A proline sits where a long loop of the target runs into a strand, in the FKBP-type PPIase domain of trigger factor from Roiseflexus sp. A 94-residue minibinder was modelled against this site.

Target sequence: GDQLTVQIETFVDGEPLNPRAEGEDIPQSTLVLDPERIVPGLYEALVGVSPNTMVDVTVRMSDDHENERVRGRDVRFVVNVLDVQERLLP

Starting binder: QREFGFSPEFERELEELLRDRELMRRFRRYLEEREEFEIELFGITLRMRARRSPERIIRTIIGRNLLILDPPGRLPSPRDYRRALRRFLDRAEQ

Folding the sequences together gives this model.
Amino acid sequence: GDQLTVQIETFVDGEPLNPRAEGEDIPQSTLVLDPERIVPGLYEALVGVSPNTMVDVTVRMSDDHENERVRGRDVRFVVNVLDVQERLLP
Amino acid sequence: QREFGFSPEFERELEELLRDRELMRRFRRYLEEREEFEIELFGITLRMRARRSPERIIRTIIGRNLLILDPPGRLPSPRDYRRALRRFLDRAEQ
Repeated sequence: GDQLTVQIETFVDGEPLNPRAEGEDIPQSTLVLDPERIVPGLYEALVGVSPNTMVDVTVRMSDDHENERVRGRDVRFVVNVLDVQERLLP
Repeated sequence: QREFGFSPEFERELEELLRDRELMRRFRRYLEEREEFEIELFGITLRMRARRSPERIIRTIIGRNLLILDPPGRLPSPRDYRRALRRFLDRAEQ
């Protein structure tokens, strides 16, 4: 699958789950779009996306999720897609 | 109180990782040698400026990965991150 370079912010009930310290940038991450490794709702929102696109998707987290603040709740992913690599196939 | 919403059990294991003084010293040294760093743990790469404490960076990596990952097995625990970070640093120091 494609490899994406992204910046990701997450929210529950309008509150950021990973609040940034003063002056802290949103980190860049590279992830491979793999339906067996990525939360399905997020995966579906990112498949086929173009570079320089903002994706805003809400995903219901499992009732047994390790993170108690999101367990069984809707998490909003706001994803800035900076680049899409490795799939220049016809 | 914790900004990432970890359960008490998960947080306890995370504190054990952060109290590994030798590992934290190695990671601090790794970060001090760089303006930016890139680390891949459990298939997700984080690239950011090396301007934060090792502890803050580790919490950021884990907090984000926990929300993104849905592997067929279990999500990585703090102990899994401890081992993965150690292996990363072993390779980086060669």

Every structure and binding outcome here was computed, and nothing was measured.

At the start, the binder's second strand paired with target Gln28 and Thr30 and rested against that proline, Pro27. On its third helix, Leu67 and Ile68 met a largely hydrophobic target patch including Ile8, Leu17 and Val70. Each round applied swaps to the current lead, the best design up to then.

## Round 1: G5L/L69E

The predicted binding call for G5L/L69E was a large loss. Binder loop residue Gly5 had shared a backbone hydrogen bond with target Glu68, while binder Leu69 only grazed target Arg37 and Val39. The variant could not be placed reliably. Leucine may restrict a loop shape that glycine allows, but neither swap was isolated.

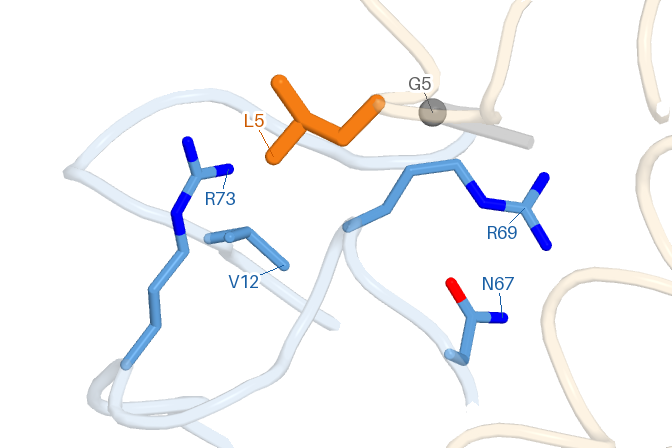
G5L is shown near target Asn67 and Arg69, with the old side chain gray, the new one orange and target residues blue. Only one of the repeated predictions is pictured each time, with dashes for its possible hydrogen bonds; the discussion ignores those that don't recur across predictions.

## Round 2: G43A/M48N/L66Y/L67Y

The G43A/M48N/L66Y/L67Y variant was predicted to bind far worse. Binder Leu67 had nestled among target Thr10, Leu17, Val70 and Phe77, with binder Leu66 against target Glu66 and binder Met48 against target Pro27. No dependable complex emerged. Tyrosine may be too bulky at position 67, though the other swaps could have contributed.

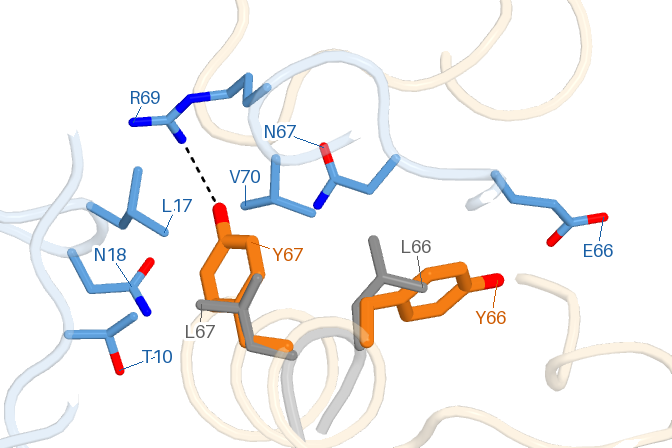
L67Y and L66Y are shown with target Thr10, Leu17, Glu66 and Val70.

## Round 3: G5N/F6K/L66T/D70Y

What G5N/F6K/L66T/D70Y did, basically, was sharply reduce predicted binding. Binder Gly5, Leu66 and Asp70 had made backbone hydrogen bonds to target Glu68, His65 and Arg37, respectively. New side chains can disturb such bonds by shifting the main chain, but the variant's position was too uncertain to confirm that.

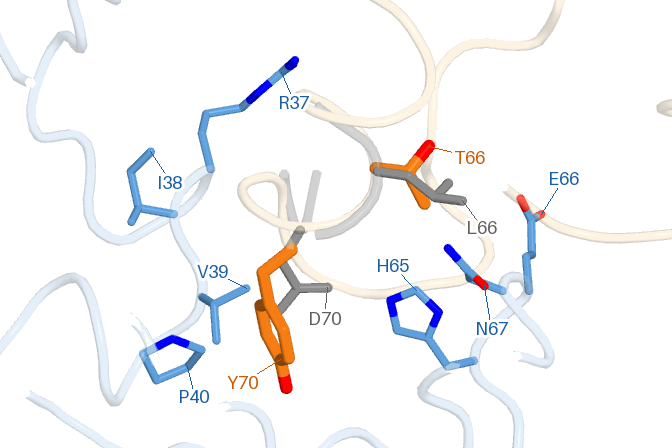
D70Y and L66T are shown with target Arg37, Val39, His65 and Glu66.

## Round 4: T60Y/R64V

The computed affinity of T60Y/R64V came out behind the current lead, still the starting design. On the binder's third helix, Thr60 had brushed target Pro27, and binder Arg64 had hydrogen-bonded to target Ser29. Valine's side chain cannot make that bond, although without a trustworthy pose the cause stayed open.

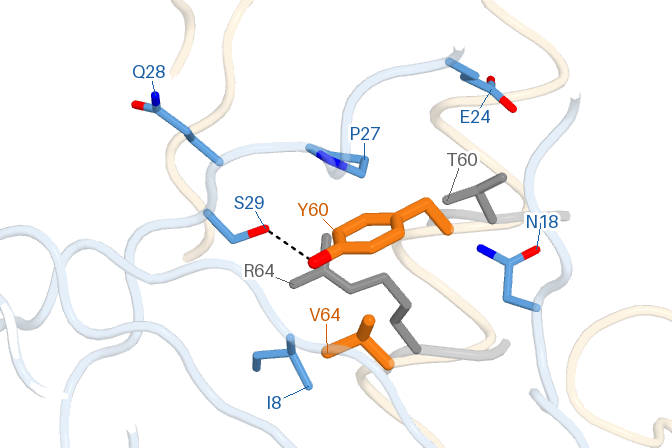
T60Y and R64V are shown with target Ile8, Pro27 and Ser29.

## Round 5: E3F/P54A/R64Y/R74G

The modelled complex suggested that E3F/P54A/R64Y/R74G tightened binding, and all four swaps were carried forward. Binder Tyr64 traded arginine's bond to target Ser29 for one to the backbone of target Ile8, and its ring lay against Ile8 and Pro27.

Binder Phe3 made only glancing contact, losing glutamate's packing on target Pro19 and a backbone bond to target Arg69. Binder positions 54 and 74 had no lasting target contact. Tyr64 was thus the likeliest contributor, though it was not tested alone.

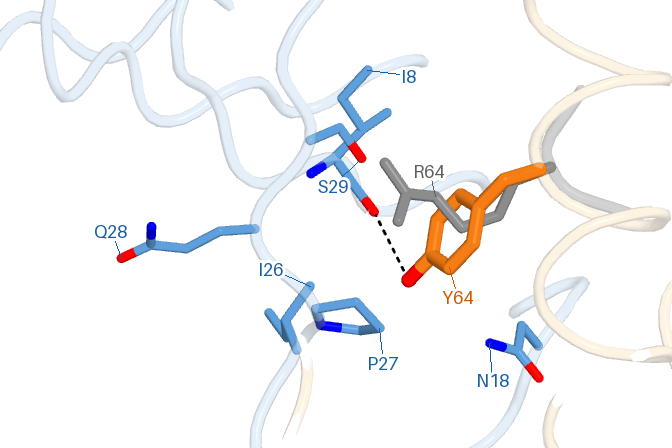
R64Y is shown with target Ile8, Pro27 and Ser29.

## Round 6: L46Q/R52G

Computed for L46Q/R52G: much tighter binding, making this the current lead. On the binder's second strand, Gln46 kept leucine's packing against target Ser29 and added a hydrogen bond to it. An amide plausibly suits that small polar neighbour better than a hydrocarbon does.

Binder Gly52 gave up arginine's salt bridge to target Glu24 and its bond to the backbone of target Asp25. Those contacts appeared dispensable, and glycine's flexibility may itself have helped the loop.

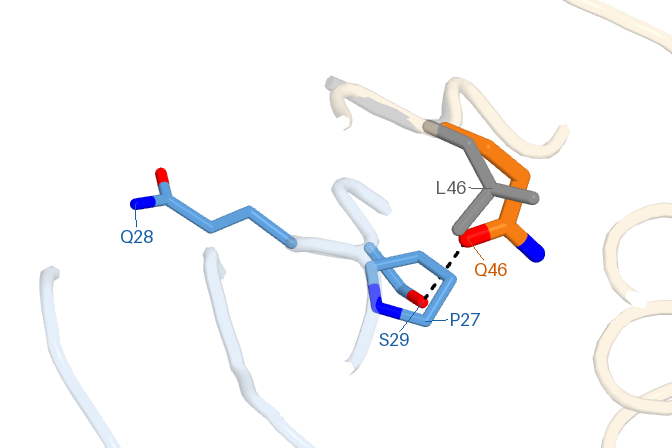
L46Q is shown with target Pro27, Gln28 and Ser29.

## Round 7: T45Q/T60H

The predicted binding call for T45Q/T60H was a heavy loss. Binder Gln45 retained the backbone pairing with target Thr30 and added packing there, while binder His60 lay on target Pro27 as threonine had. Nearby, binder Gln46 lost its hydrogen bond to target Ser29, which may explain more than the contacts at either swapped position.

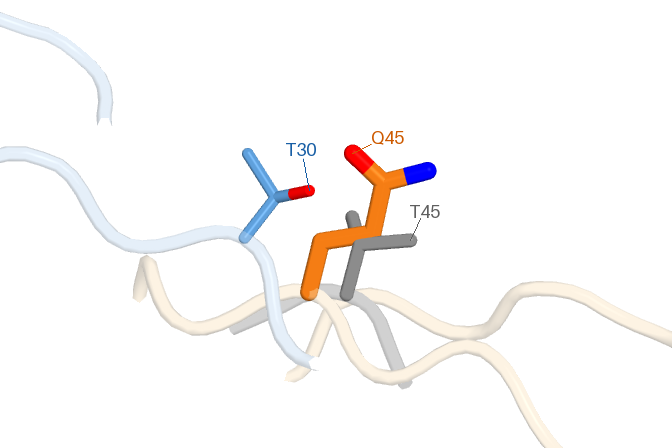
T45Q is shown with target Thr30.

## Round 8: Q46F/P72S

The Q46F/P72S variant was expected to bind much worse. Binder Phe46 still touched target Ser29 but could not hydrogen-bond to it, consistent with that bond mattering. Binder Pro72 had only skimmed target Glu36, and serine made no stable contact, though removing proline could also have loosened the loop.

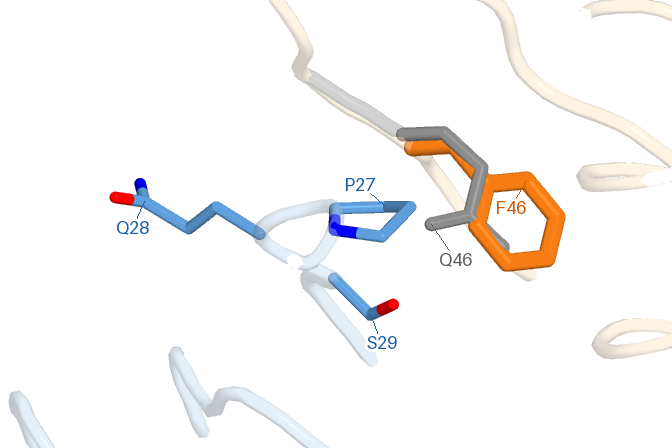
Q46F is shown with target Pro27, Gln28 and Ser29.

## Round 9: F4Y/Y64F

What F4Y/Y64F did was reduce modelled binding. Binder Phe4 had leaned on target Asn18 and made a backbone bond to target Asn67, and tyrosine held neither contact. At binder position 64, the ring, now without its hydroxyl, met target Ile8 and Ser29 instead of Ile26 and Pro27. Either change could account for the decline.

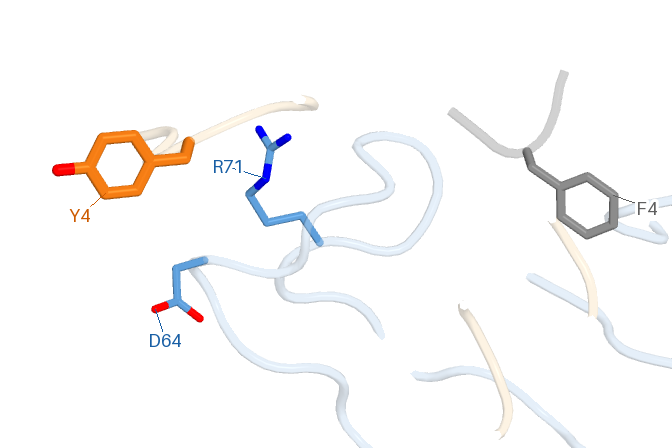
F4Y is shown near target Asp64 and Arg71, with the old binder laid onto the new pose.

## Round 10: E22D/F37V

The predicted affinity of E22D/F37V came out ahead, and it became the current lead. Neither binder position, 22 in the second helix or 37 in the first strand, consistently touched the target before or after. Binder Phe42 regained a backbone bond to target Arg37 that had disappeared in round 6. A subtle adjustment of the fold is possible, but direct contacts did not explain the gain.

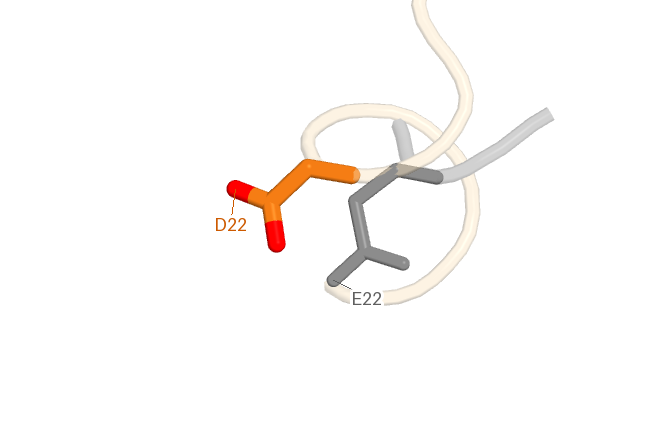
E22D is shown with no target residue close enough to draw.

## Round 11: Q46R/R56A

The modelled complex suggested that Q46R/R56A greatly loosened binding. Binder Arg46 hardly engaged target Ser29, so glutamine's hydrogen bond and packing vanished. In the binder's third helix, Ala56 lost arginine's salt bridge to target Glu24 and its bond to the backbone of target Pro19. The salt bridge from binder Arg49 to target Asp25 went too, so the strand and the grip on this acidic loop probably both suffered.

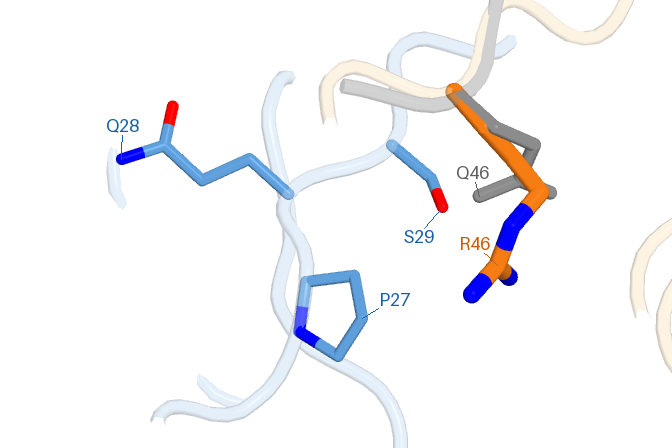
Q46R is shown with target Pro27, Gln28 and Ser29.

## Round 12: F42S/I44T/R51N/L67E

Computed for F42S/I44T/R51N/L67E: weaker binding. The first three positions kept their contacts. Binder Glu67 hydrogen-bonded to target Thr10 and Asn18 in place of leucine's packing on target Thr10, Leu17 and Val70. Backbone bonds from binder Gly5, Ser7 and Leu66 also disappeared. The new polar bonds perhaps could not repay the cost of putting a charge on a greasy patch.

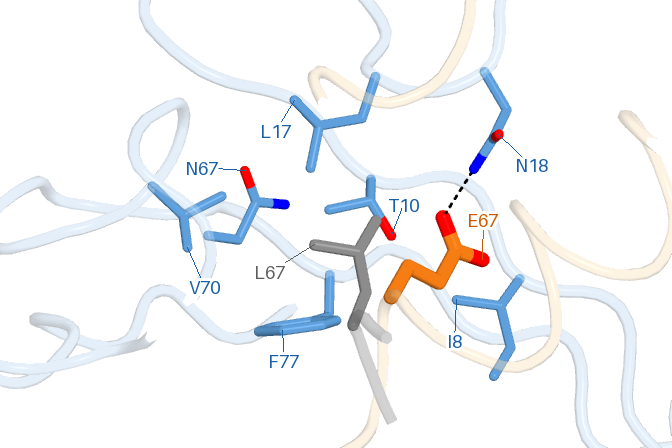
L67E is shown with target Thr10, Leu17, Asn18 and Val70.

## Round 13: G43L/R56V/I68E/D70W

The computed binding call for G43L/R56V/I68E/D70W was a steep loss. Binder Ile68 had rested on target Ile8, binder Asp70 on target Val39 and Pro40, and both had made backbone bonds to the target. The variant found no convincing placement. Charge at position 68, bulk at 43 or 70, and removal of binder Arg56's salt bridge were all plausible causes.

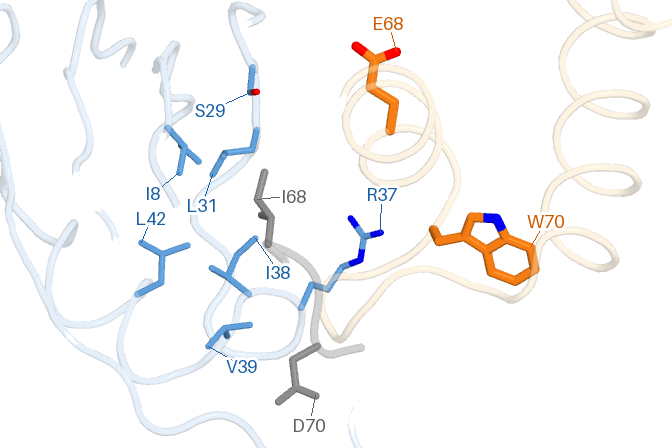
I68E and D70W are shown near target Ile8, Arg37 and Val39, with the variant laid onto the earlier design's pose.

## Round 14: S7D/Q46F/L67M/L69R

The S7D/Q46F/L67M/L69R variant was predicted to bind far more weakly. It removed binder Gln46, the partner of target Ser29, and replaced the branched binder Leu67 with flexible methionine. Binder Arg69 might also have been repelled by target Arg37, which leucine had lightly touched. With no reliable complex, these remained guesses.

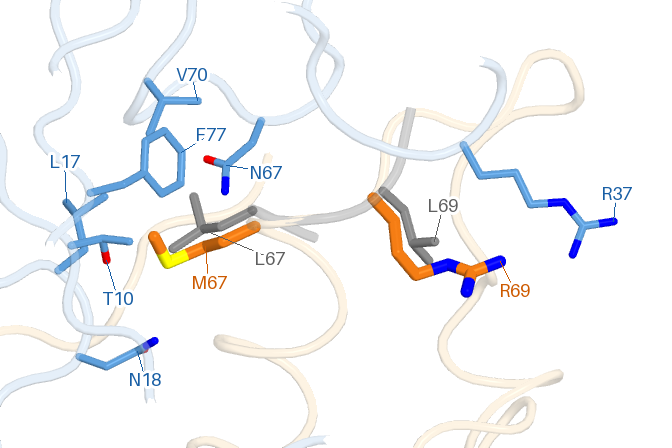
L67M and L69R are shown with target Thr10, Leu17, Arg37 and Val70.

## Round 15: S7D/Y64T

What S7D/Y64T did, basically, was leave predicted binding about where it was, and the current lead stayed. Binder Asp7 exchanged serine's backbone bond to target Glu66 for packing on target Glu68. Binder Thr64 scarcely reached target Asn18 and Pro27, where tyrosine had packed. New contacts, including binder Thr60 on target Pro27, may have compensated. A ring at position 64 seemed unnecessary in this setting.

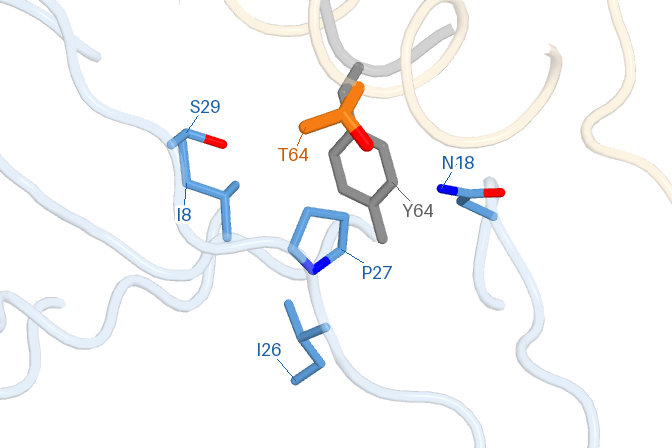
Y64T is shown with target Asn18, Pro27 and Ser29.

## Round 16: G43D/L69F

The modelled affinity of G43D/L69F came out behind the current lead. Both binder loop positions went from faint contact to packing against target Arg37, and binder Asp43 formed a salt bridge with it. However, binder Ser7 lost its backbone bond to target Glu66, and binder Asp70 left target Pro40. Replacing glycine may have strained the turn by more than the new contacts returned.

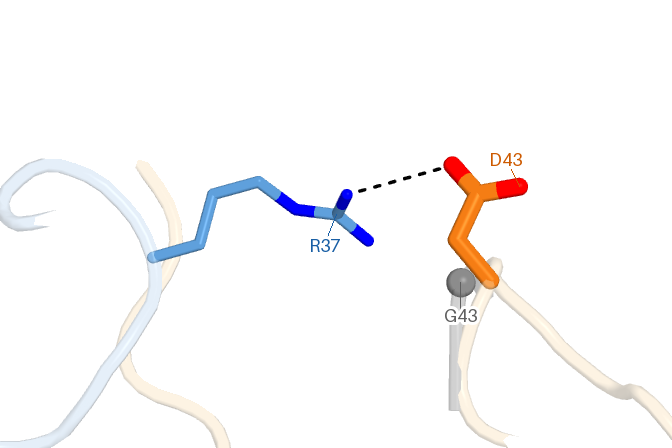
G43D is shown with target Arg37.

## The resulting design

The best design came from round 10 and carried E3F/E22D/F37V/L46Q/R52G/P54A/R64Y/R74G. It was predicted to bind far better than the start, with a confidently modelled interface.

Final binder: QRFFGFSPEFERELEELLRDRDLMRRFRRYLEEREEVEIELFGITQRMRARGSAERIIRTIIGYNLLILDPPGGLPSPRDYRRALRRFLDRAEQ

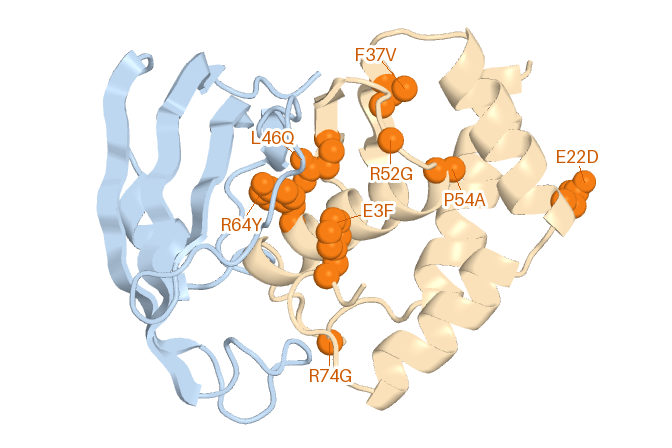
The final complex is shown with the target pale blue, the binder pale orange and side chains that differ from the start as orange spheres.

## What the target wants

The predictions favored a framework of backbone hydrogen bonds. Binder Thr45 and Arg47 paired with target Thr30 and Gln28, binder Ile68 and Asp70 with target Val39 and Arg37, and binder Gly5 and Ser7 with target Glu68 and Glu66.

On that framework, they favored branched hydrophobic residues at binder positions 67 and 68, glutamine at 46 to bond with target Ser29, and arginines at binder 49 and 56 facing target Asp25 and Glu24. Binder Phe4, Met48 and Tyr64 supplied packing around target Asn18 and Pro27, although position 64 also tolerated threonine alongside S7D.

The predictions disfavored variants that put charge or a large ring on the hydrophobic patch, broke the bond from binder Gln46, shortened binder Arg56, or replaced binder Gly5 or Gly43. Because swaps always came in groups, each single-position preference remained an inference.